# Reshaping a minibinder for the ribosome assembly protein YhbY

The surface that this binder covered on YhbY, an RNA-binding protein from Gammaproteobacteria, consisted of one helix and the adjoining loops and helical turns. It offered a greasy strip flanked by glutamates, against which the 75-residue minibinder laid its second and third helices.

Target sequence: MITSRQKKLLKARAHTLKPVVITGAAGITAAVIAEIDRALDHHELIKVRINAETGLQRTEWTQVVSAELHADTVQTVGHVVTLYREKPPEPARPRTASGKRSRYTGSSRSRTP

Starting binder: PESLEEELLRLLERAAAVARRRGPEGSQYYELVAYLVRRWRRRVRSGAAASMSDESIRRRRAVIEQILRRLERAQ

The two are predicted to dock like this:
Amino acid sequence: MITSRQKKLLKARAHTLKPVVITGAAGITAAVIAEIDRALDHHELIKVRINAETGLQRTEWTQVVSAELHADTVQTVGHVVTLYREKPPEPARPRTASGKRSRYTGSSRSRTP
Amino acid sequence: PESLEEELLRLLERAAAVARRRGPEGSQYYELVAYLVRRWRRRVRSGAAASMSDESIRRRRAVIEQILRRLERAQ
């Protein structure tokens, strides 16, 4: 979920973008959703052209995609929808920490005998 | 009592059935909704849906209800 301030900044960033996904005659398919998902993983902020018969259908499809992919709709201009999904922070640098990383092996795990 | 996840799955199954009966005009919605049925069925069976927030599930349900009303109206 993004704030109004974030949305304003994202709109400005999106101004120069071109759509990276364009729906075809079949509309929003599983393949299109997967393509949008990958694009959000890679770019975080993307444009998708949704060619629908009516504005209502485009809104419905946008809502399905946004909900399924946990993305925010930044704006809609004509047939083009701007979507945003922040990537999880990459573990930005390897820590040479001496501690355990998130493994708790060796504690009371007694399932297998 | 049924969970929110199970309610969403039942709604998706109903929407898929309606879209299937619609012929060509419903085919665009049917493919999408059938995909969602398969995905949500797996999430419910595996328990992965239980980790989702109630608000997220309600939002999804509201969108599918809107689509279902549209499919029923377009007849």

The structures and binding effects here are model predictions, and experiments might disagree. Every mutation was in the binder, and each mutant was built from and compared with the parent sequence, meaning the best design up to that point.

## The face of the second helix

Q28E with R43Y was predicted to diminish binding. The binder's Gln28 had hydrogen-bonded to the backbone of target Ala25 and rested on Trp61, while Arg43 had formed a salt bridge with target Glu68. The mutant could not be placed reliably. Glutamate cannot donate a hydrogen bond as glutamine does, and tyrosine has no positive charge, so either change could have been responsible.

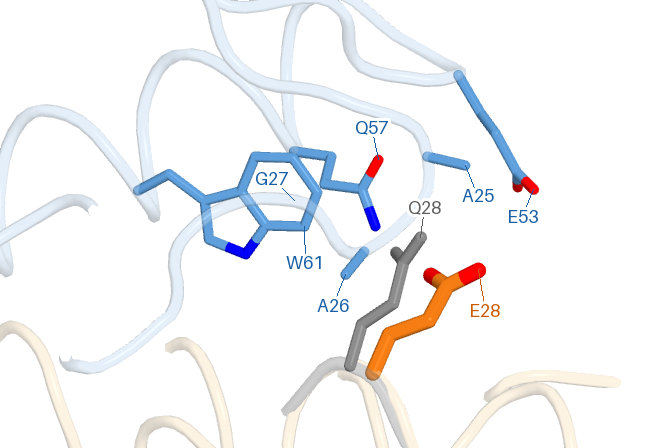
Q28E overlaid on the earlier pose near target Ala25 and Trp61, with the old side chain gray, the new one orange and target residues blue. The close-ups each come from a single predicted structure, whose polar contacts are dashed; the text goes by what most predictions agree on, which may be fewer bonds.

Computed binding fell sharply with L32A and Y35F. Binder Leu32 had sat against target Ile28 and Val64, and Tyr35 against Ala30 and Ile33. No dependable pose emerged. Alanine would leave a gap in this hydrophobic patch, although the loss of the tyrosine hydroxyl may also have mattered.

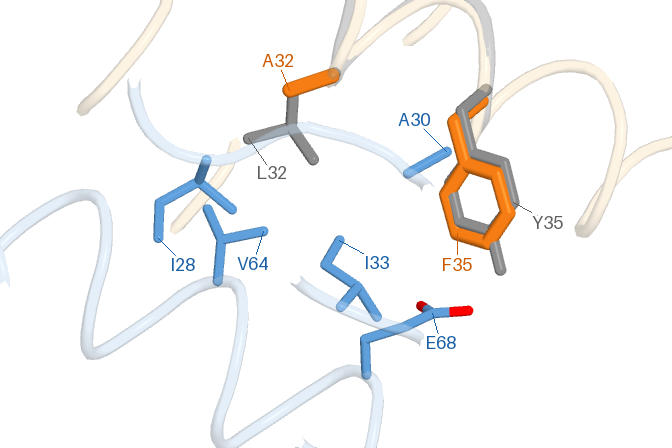
L32A and Y35F overlaid on the earlier pose, with target Ile28, Ala30, Ile33 and Val64.

L36I was expected to hurt binding. The binder's Leu36 had nestled against target Val64 and Glu68, whereas the mutant's placement was uncertain. Isoleucine is just as hydrophobic but branches closer to the backbone, suggesting that shape mattered here.

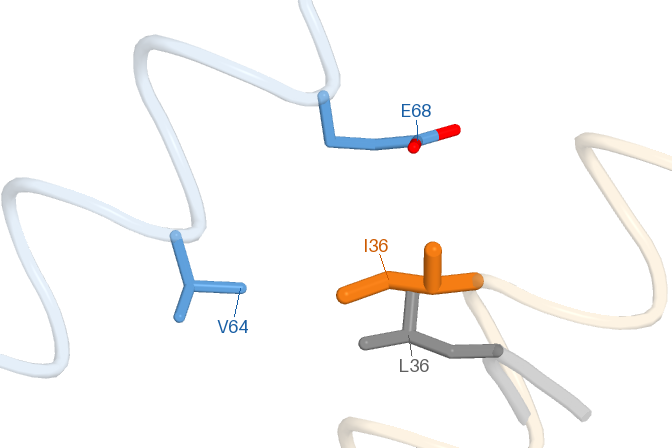
L36I beside target Val64 and Glu68.

## Around the target's Glu68 and Trp61

R60M, in the third helix, was predicted to boost binding and became the parent sequence. The binder's Arg60 had made a salt bridge with target Glu68 and hydrogen bonds to His70 and the Ala67 backbone. Methionine gave these up, stayed against Ala67 and Glu68, and also reached Val64. Burying a charge is costly, so a flexible nonpolar chain may have suited the spot better, especially with other binder arginines available to Glu68.

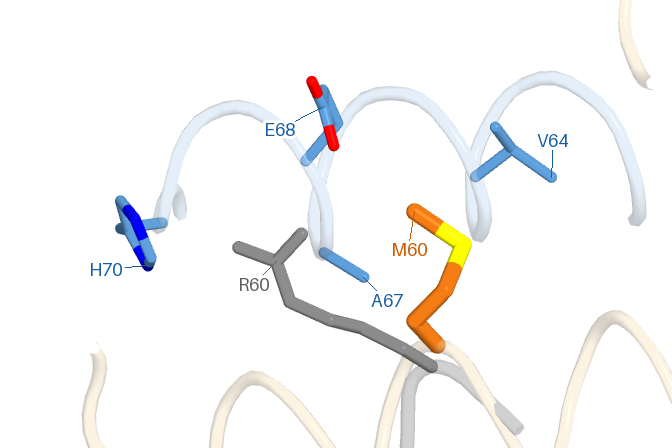
R60M among target Val64, Ala67, Glu68 and His70.

Computed binding went up with Q28G and E31R, and both were carried forward. Binder Gly28 lost the hydrogen bond to target Ala25 and only grazed Trp61. Arg31 brushed target Ala26 and Thr29, where the glutamate had made no lasting contact. Relief of crowding or a more favorable charge could have helped, but these faint contacts did not settle which.

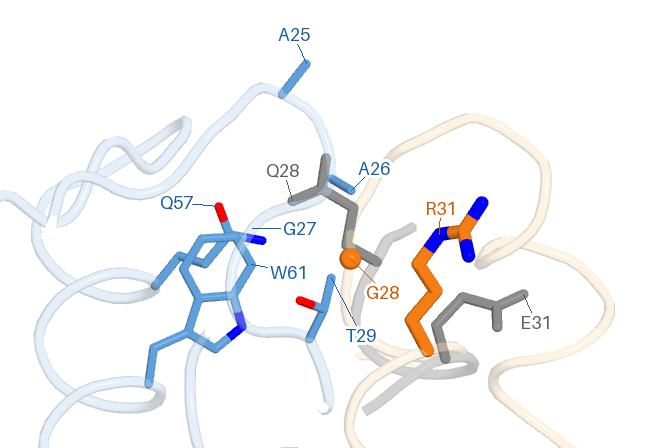
Q28G and E31R near target Ala25, Ala26, Thr29 and Trp61.

Y29P with L32Q was far less likely to bind, by the model. The binder's Tyr29 had lain against target Gln57 and Trp61 and hydrogen-bonded to Glu60. With no trustworthy pose, the cause remained open: proline can distort a helix, and glutamine put a polar amide where Leu32 had met the target's nonpolar Ile28 and Val64.

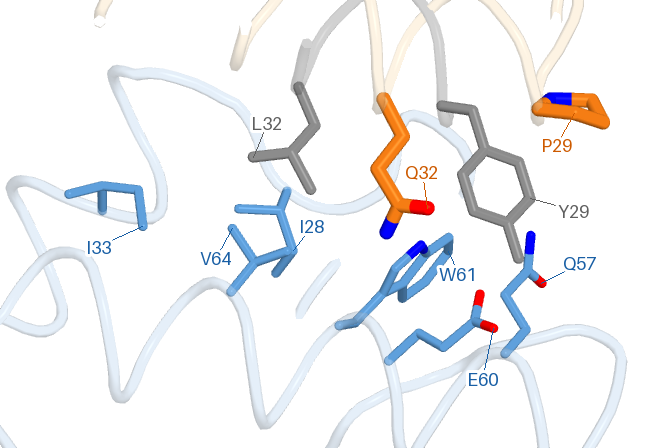
Y29P and L32Q near target Ile28, Glu60, Trp61 and Val64.

Together, Y29L, R39F and V63I were predicted to diminish binding greatly, and the complex could not be modelled with confidence. They removed the groups through which binder Tyr29 bonded to target Glu60 and Arg39 paired with Glu68. They also enlarged Val63, which had fitted against target Gln63 and Val64. Lost polar partners and added bulk were both plausible causes.

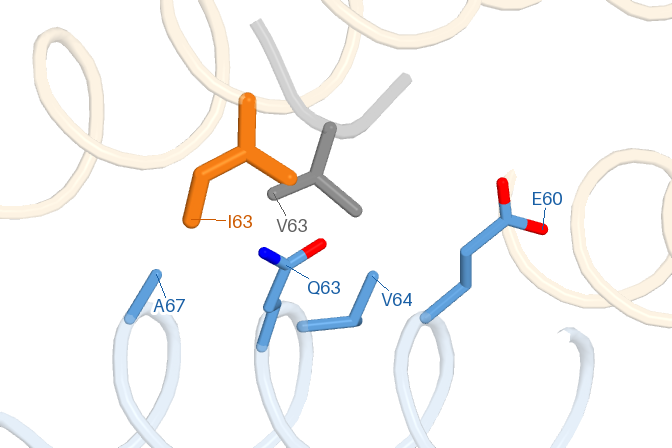
V63I beside target Glu60, Gln63, Val64 and Ala67.

## The rim of the interface

S27N with R70F was expected to hurt binding. Binder position 27 had no lasting contact with either side chain. Arg70 had leaned on target Leu56 and formed a salt bridge with Glu60, but phenylalanine engaged neither, although binder Val63 now touched Glu60. Depriving that glutamate of a polar partner seemed the likelier cause.

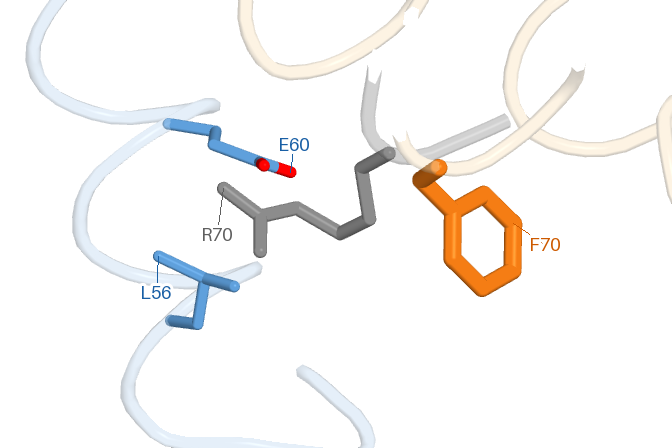
R70F near target Leu56 and Glu60.

R31Y left computed binding essentially unchanged, so arginine stayed. The new ring settled against target Ala26 and Thr29, which arginine had only skimmed. Elsewhere, binder Tyr35 gained contact with target Glu68, while Arg70 stopped packing against Glu60. Closer contact with the loop brought no net gain.

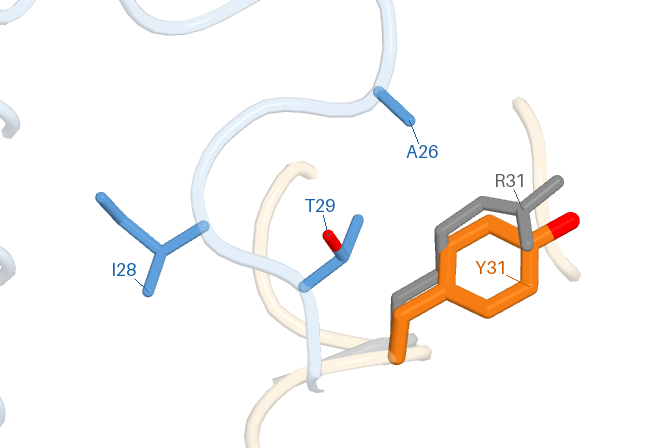
R31Y beside target Ala26, Ile28 and Thr29.

With R70I alone, computed binding went down. Isoleucine still lay against target Leu56 and Glu60, but the salt bridge was gone. Packing was apparently insufficient here without a polar group to meet the carboxylate.

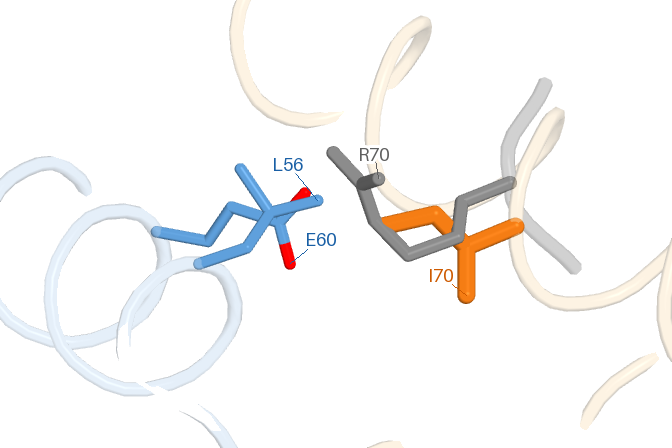
R70I beside target Leu56 and Glu60.

G26V and S27I made the binder much less likely to bind, by the model, and its position became uncertain. Neither original residue had steadily touched the target, so contacts did not explain the result. Side chains that branch near the backbone may have disturbed the start of the second helix.

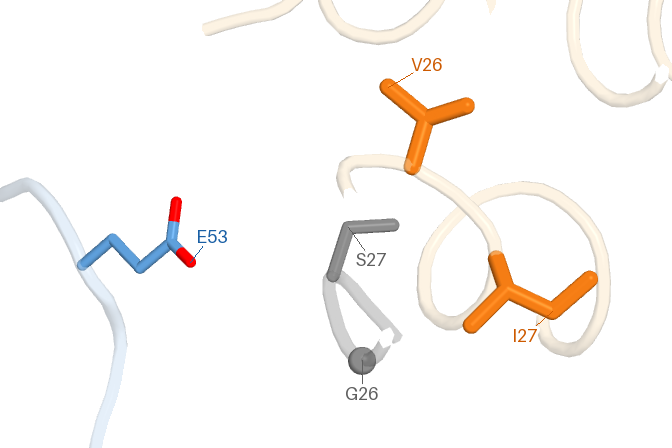
G26V and S27I overlaid on the earlier pose near target Glu53.

Q66E was expected to make little difference and was not kept. The binder's Gln66 had only brushed target Glu60, and the glutamate made no persistent contact, as befits a peripheral position.

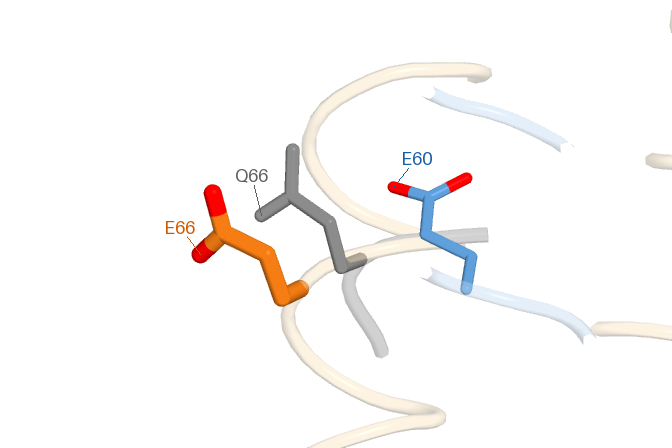
Q66E near target Glu60.

Predicted binding also held level with E55K and R59Y, leaving the parent sequence in place. Binder position 55 had no steady partner with either charge. Tyr59 kept the arginine's contact with target Ala67 but not Ser66, and binder Ser56 lost a hydrogen bond to target His70. This edge seemed tolerant of small losses.

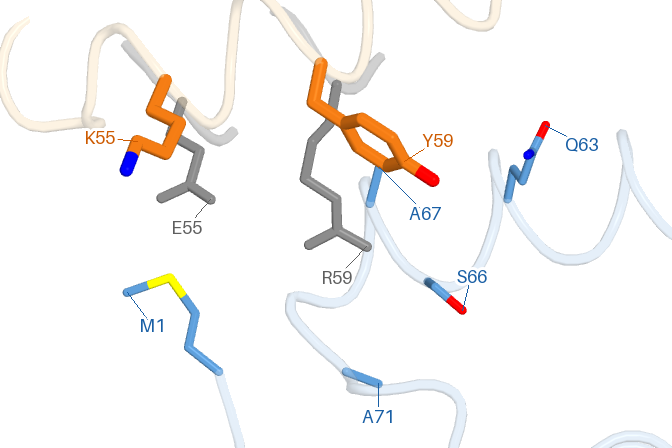
E55K and R59Y near target Ser66, Ala67 and Ala71.

## The central helix of the site and its flanks

L36H was predicted to diminish binding severely. The binder's Leu36 had been resting against target Glu68, and the mutant yielded no reliable pose. Histidine is flat and polar, so this result, like that for isoleucine, suggested a space closely fitted to leucine.

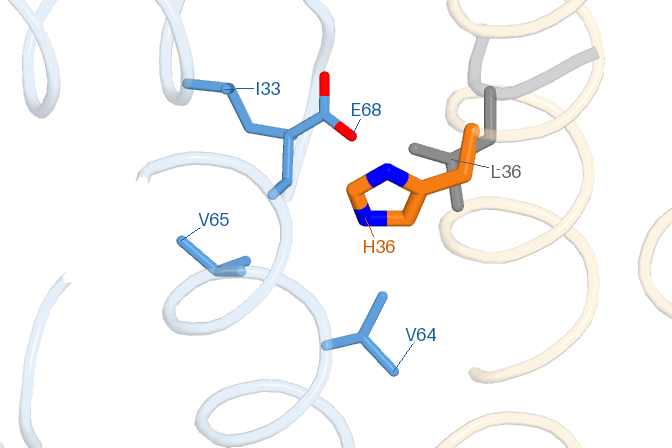
L36H among target Ile33, Val64, Val65 and Glu68.

Y29T, I67V and R70H together were predicted to boost binding greatly, and all were carried forward. Binder Thr29 hydrogen-bonded to target Trp61, replacing the tyrosine's packing on Gln57 and Trp61 and its bond to Glu60. Val67 rested on target Glu60 as isoleucine had. Binder His70 kept the packing on Leu56 and Glu60 and exchanged the salt bridge for a hydrogen bond. Elsewhere, the contacts of binder Ser56 with target His70 and binder Met60 with target Val64 were lost.

Smaller side chains may have let the helices seat better, though no single mutation could be credited. Unlike phenylalanine or isoleucine, histidine still gave the target's Glu60 a polar partner.

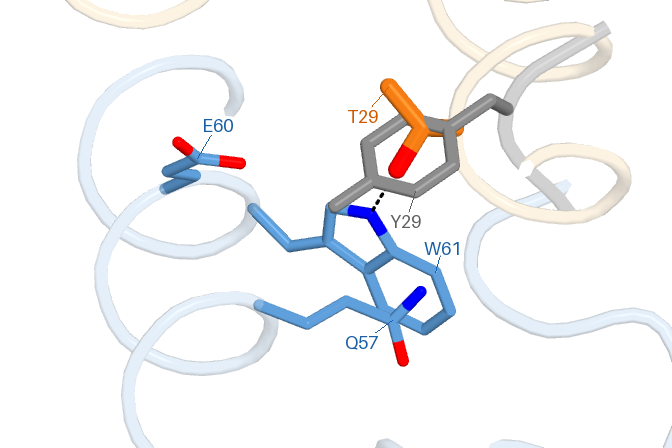
Y29T beside target Gln57, Glu60 and Trp61.

Computed binding hardly moved with E25R and G26E, and neither was retained. Binder Glu25 had grazed target Glu53 and Gln57. In the mutant, both the Arg25 backbone and Glu26 hydrogen-bonded to Gln57. Such bonds at an exposed edge may do little more than replace bonds to water.

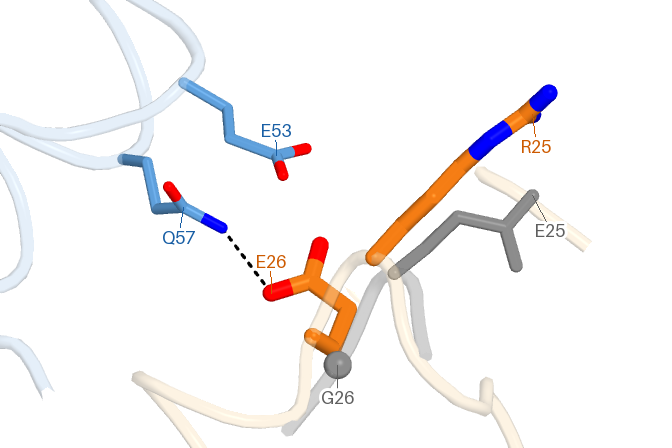
E25R and G26E near target Glu53 and Gln57.

G28M was expected to hurt binding. Methionine packed against target Trp61, which glycine had scarcely reached, but hydrogen bonds from binder Thr29 to Trp61 and from Arg31 to the target's Ala26 backbone disappeared. The added bulk probably displaced its neighbors, consistent with the earlier gain when glycine replaced glutamine.

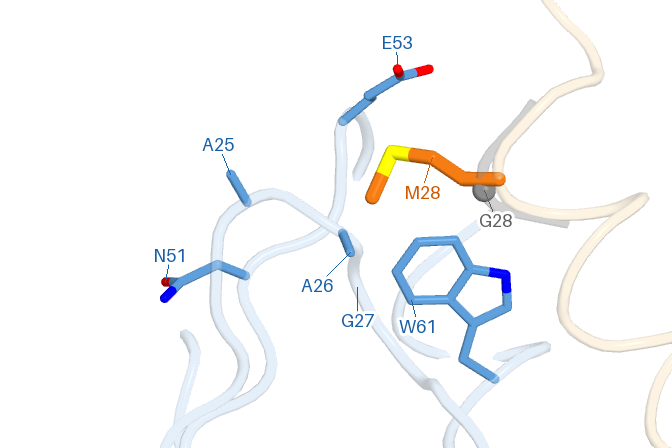
G28M near target Ala25, Ala26 and Trp61.

Computed binding dropped steeply with E25R, M60V and I64A, and no convincing pose remained. Binder Met60 had covered target Ala67 and Glu68, while Ile64 had lightly touched target Val64. Since E25R had been tolerated alongside G26E, suspicion fell on the shortened side chains, which could have loosened the interface or the binder's own core.

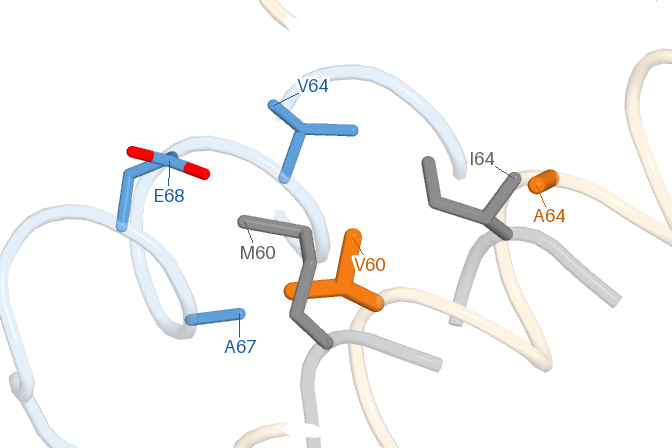
M60V and I64A near target Val64, Ala67 and Glu68.

L32Q with L36R was far less likely to bind, by the model, and could not be positioned with certainty. Binder Leu32 had contacted target Ile28, Trp61 and Val64, and Leu36 had contacted Val64 and Glu68. Arginine might seem a natural partner for Glu68, but both mutations put polar groups over Val64, probably spoiling the hydrophobic center.

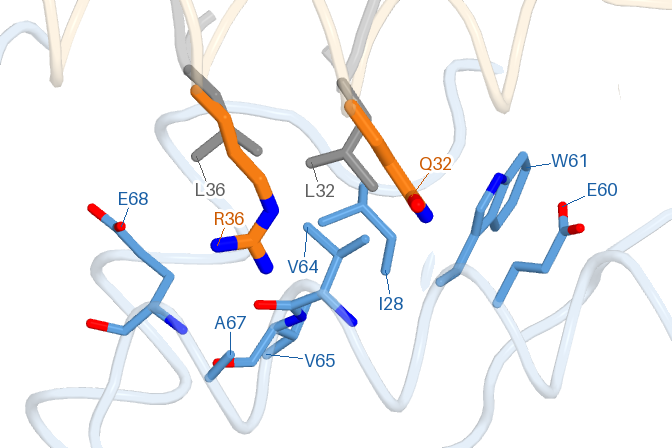
L32Q and L36R overlaid on the earlier pose, with target Ile28, Trp61, Val64 and Glu68.

## The complete interface

The best design carried Q28G, Y29T, E31R, R60M, I67V and R70H. It was predicted to bind far better than the starting binder, with a confidently modelled interface.

Final binder: PESLEEELLRLLERAAAVARRRGPEGSGTYRLVAYLVRRWRRRVRSGAAASMSDESIRRMRAVIEQVLRHLERAQ

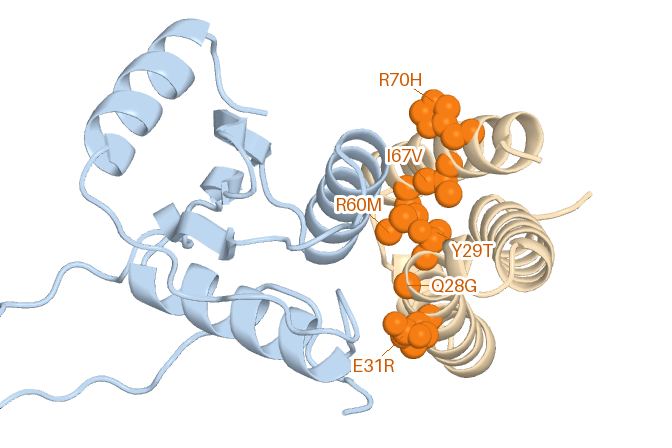
The final complex, with the target pale blue, the binder pale orange and side chains that differ from the start as orange spheres.

The predictions favored a closely fitted nonpolar center. Binder Leu32 and Leu36 covered the target's strip of Ile28, Trp61 and Val64, flanked by Tyr35 on target Ala30 and Ile33, Val63 on target Gln63 and Val64, and Val67 on target Glu60. At binder position 60, methionine was preferred to arginine despite making fewer kinds of interaction.

Around that center, the model favored polar partners for the target's glutamates: binder Arg39, Trp40 and Arg43 for Glu68, and a hydrogen-bond donor such as histidine at position 70 for Glu60. Near target Trp61 it favored small residues, with Gly28 leaving room and Thr29 supplying a hydrogen bond, while Arg31 reached the target's Ala26 backbone.

The changes to avoid, by these predictions, were replacing either central leucine, adding bulk at binder position 28 and making position 70 purely hydrophobic. Branched residues at both 26 and 27, or shorter ones at both 60 and 64, were also suspect, while extra contacts along the rim offered little expected gain.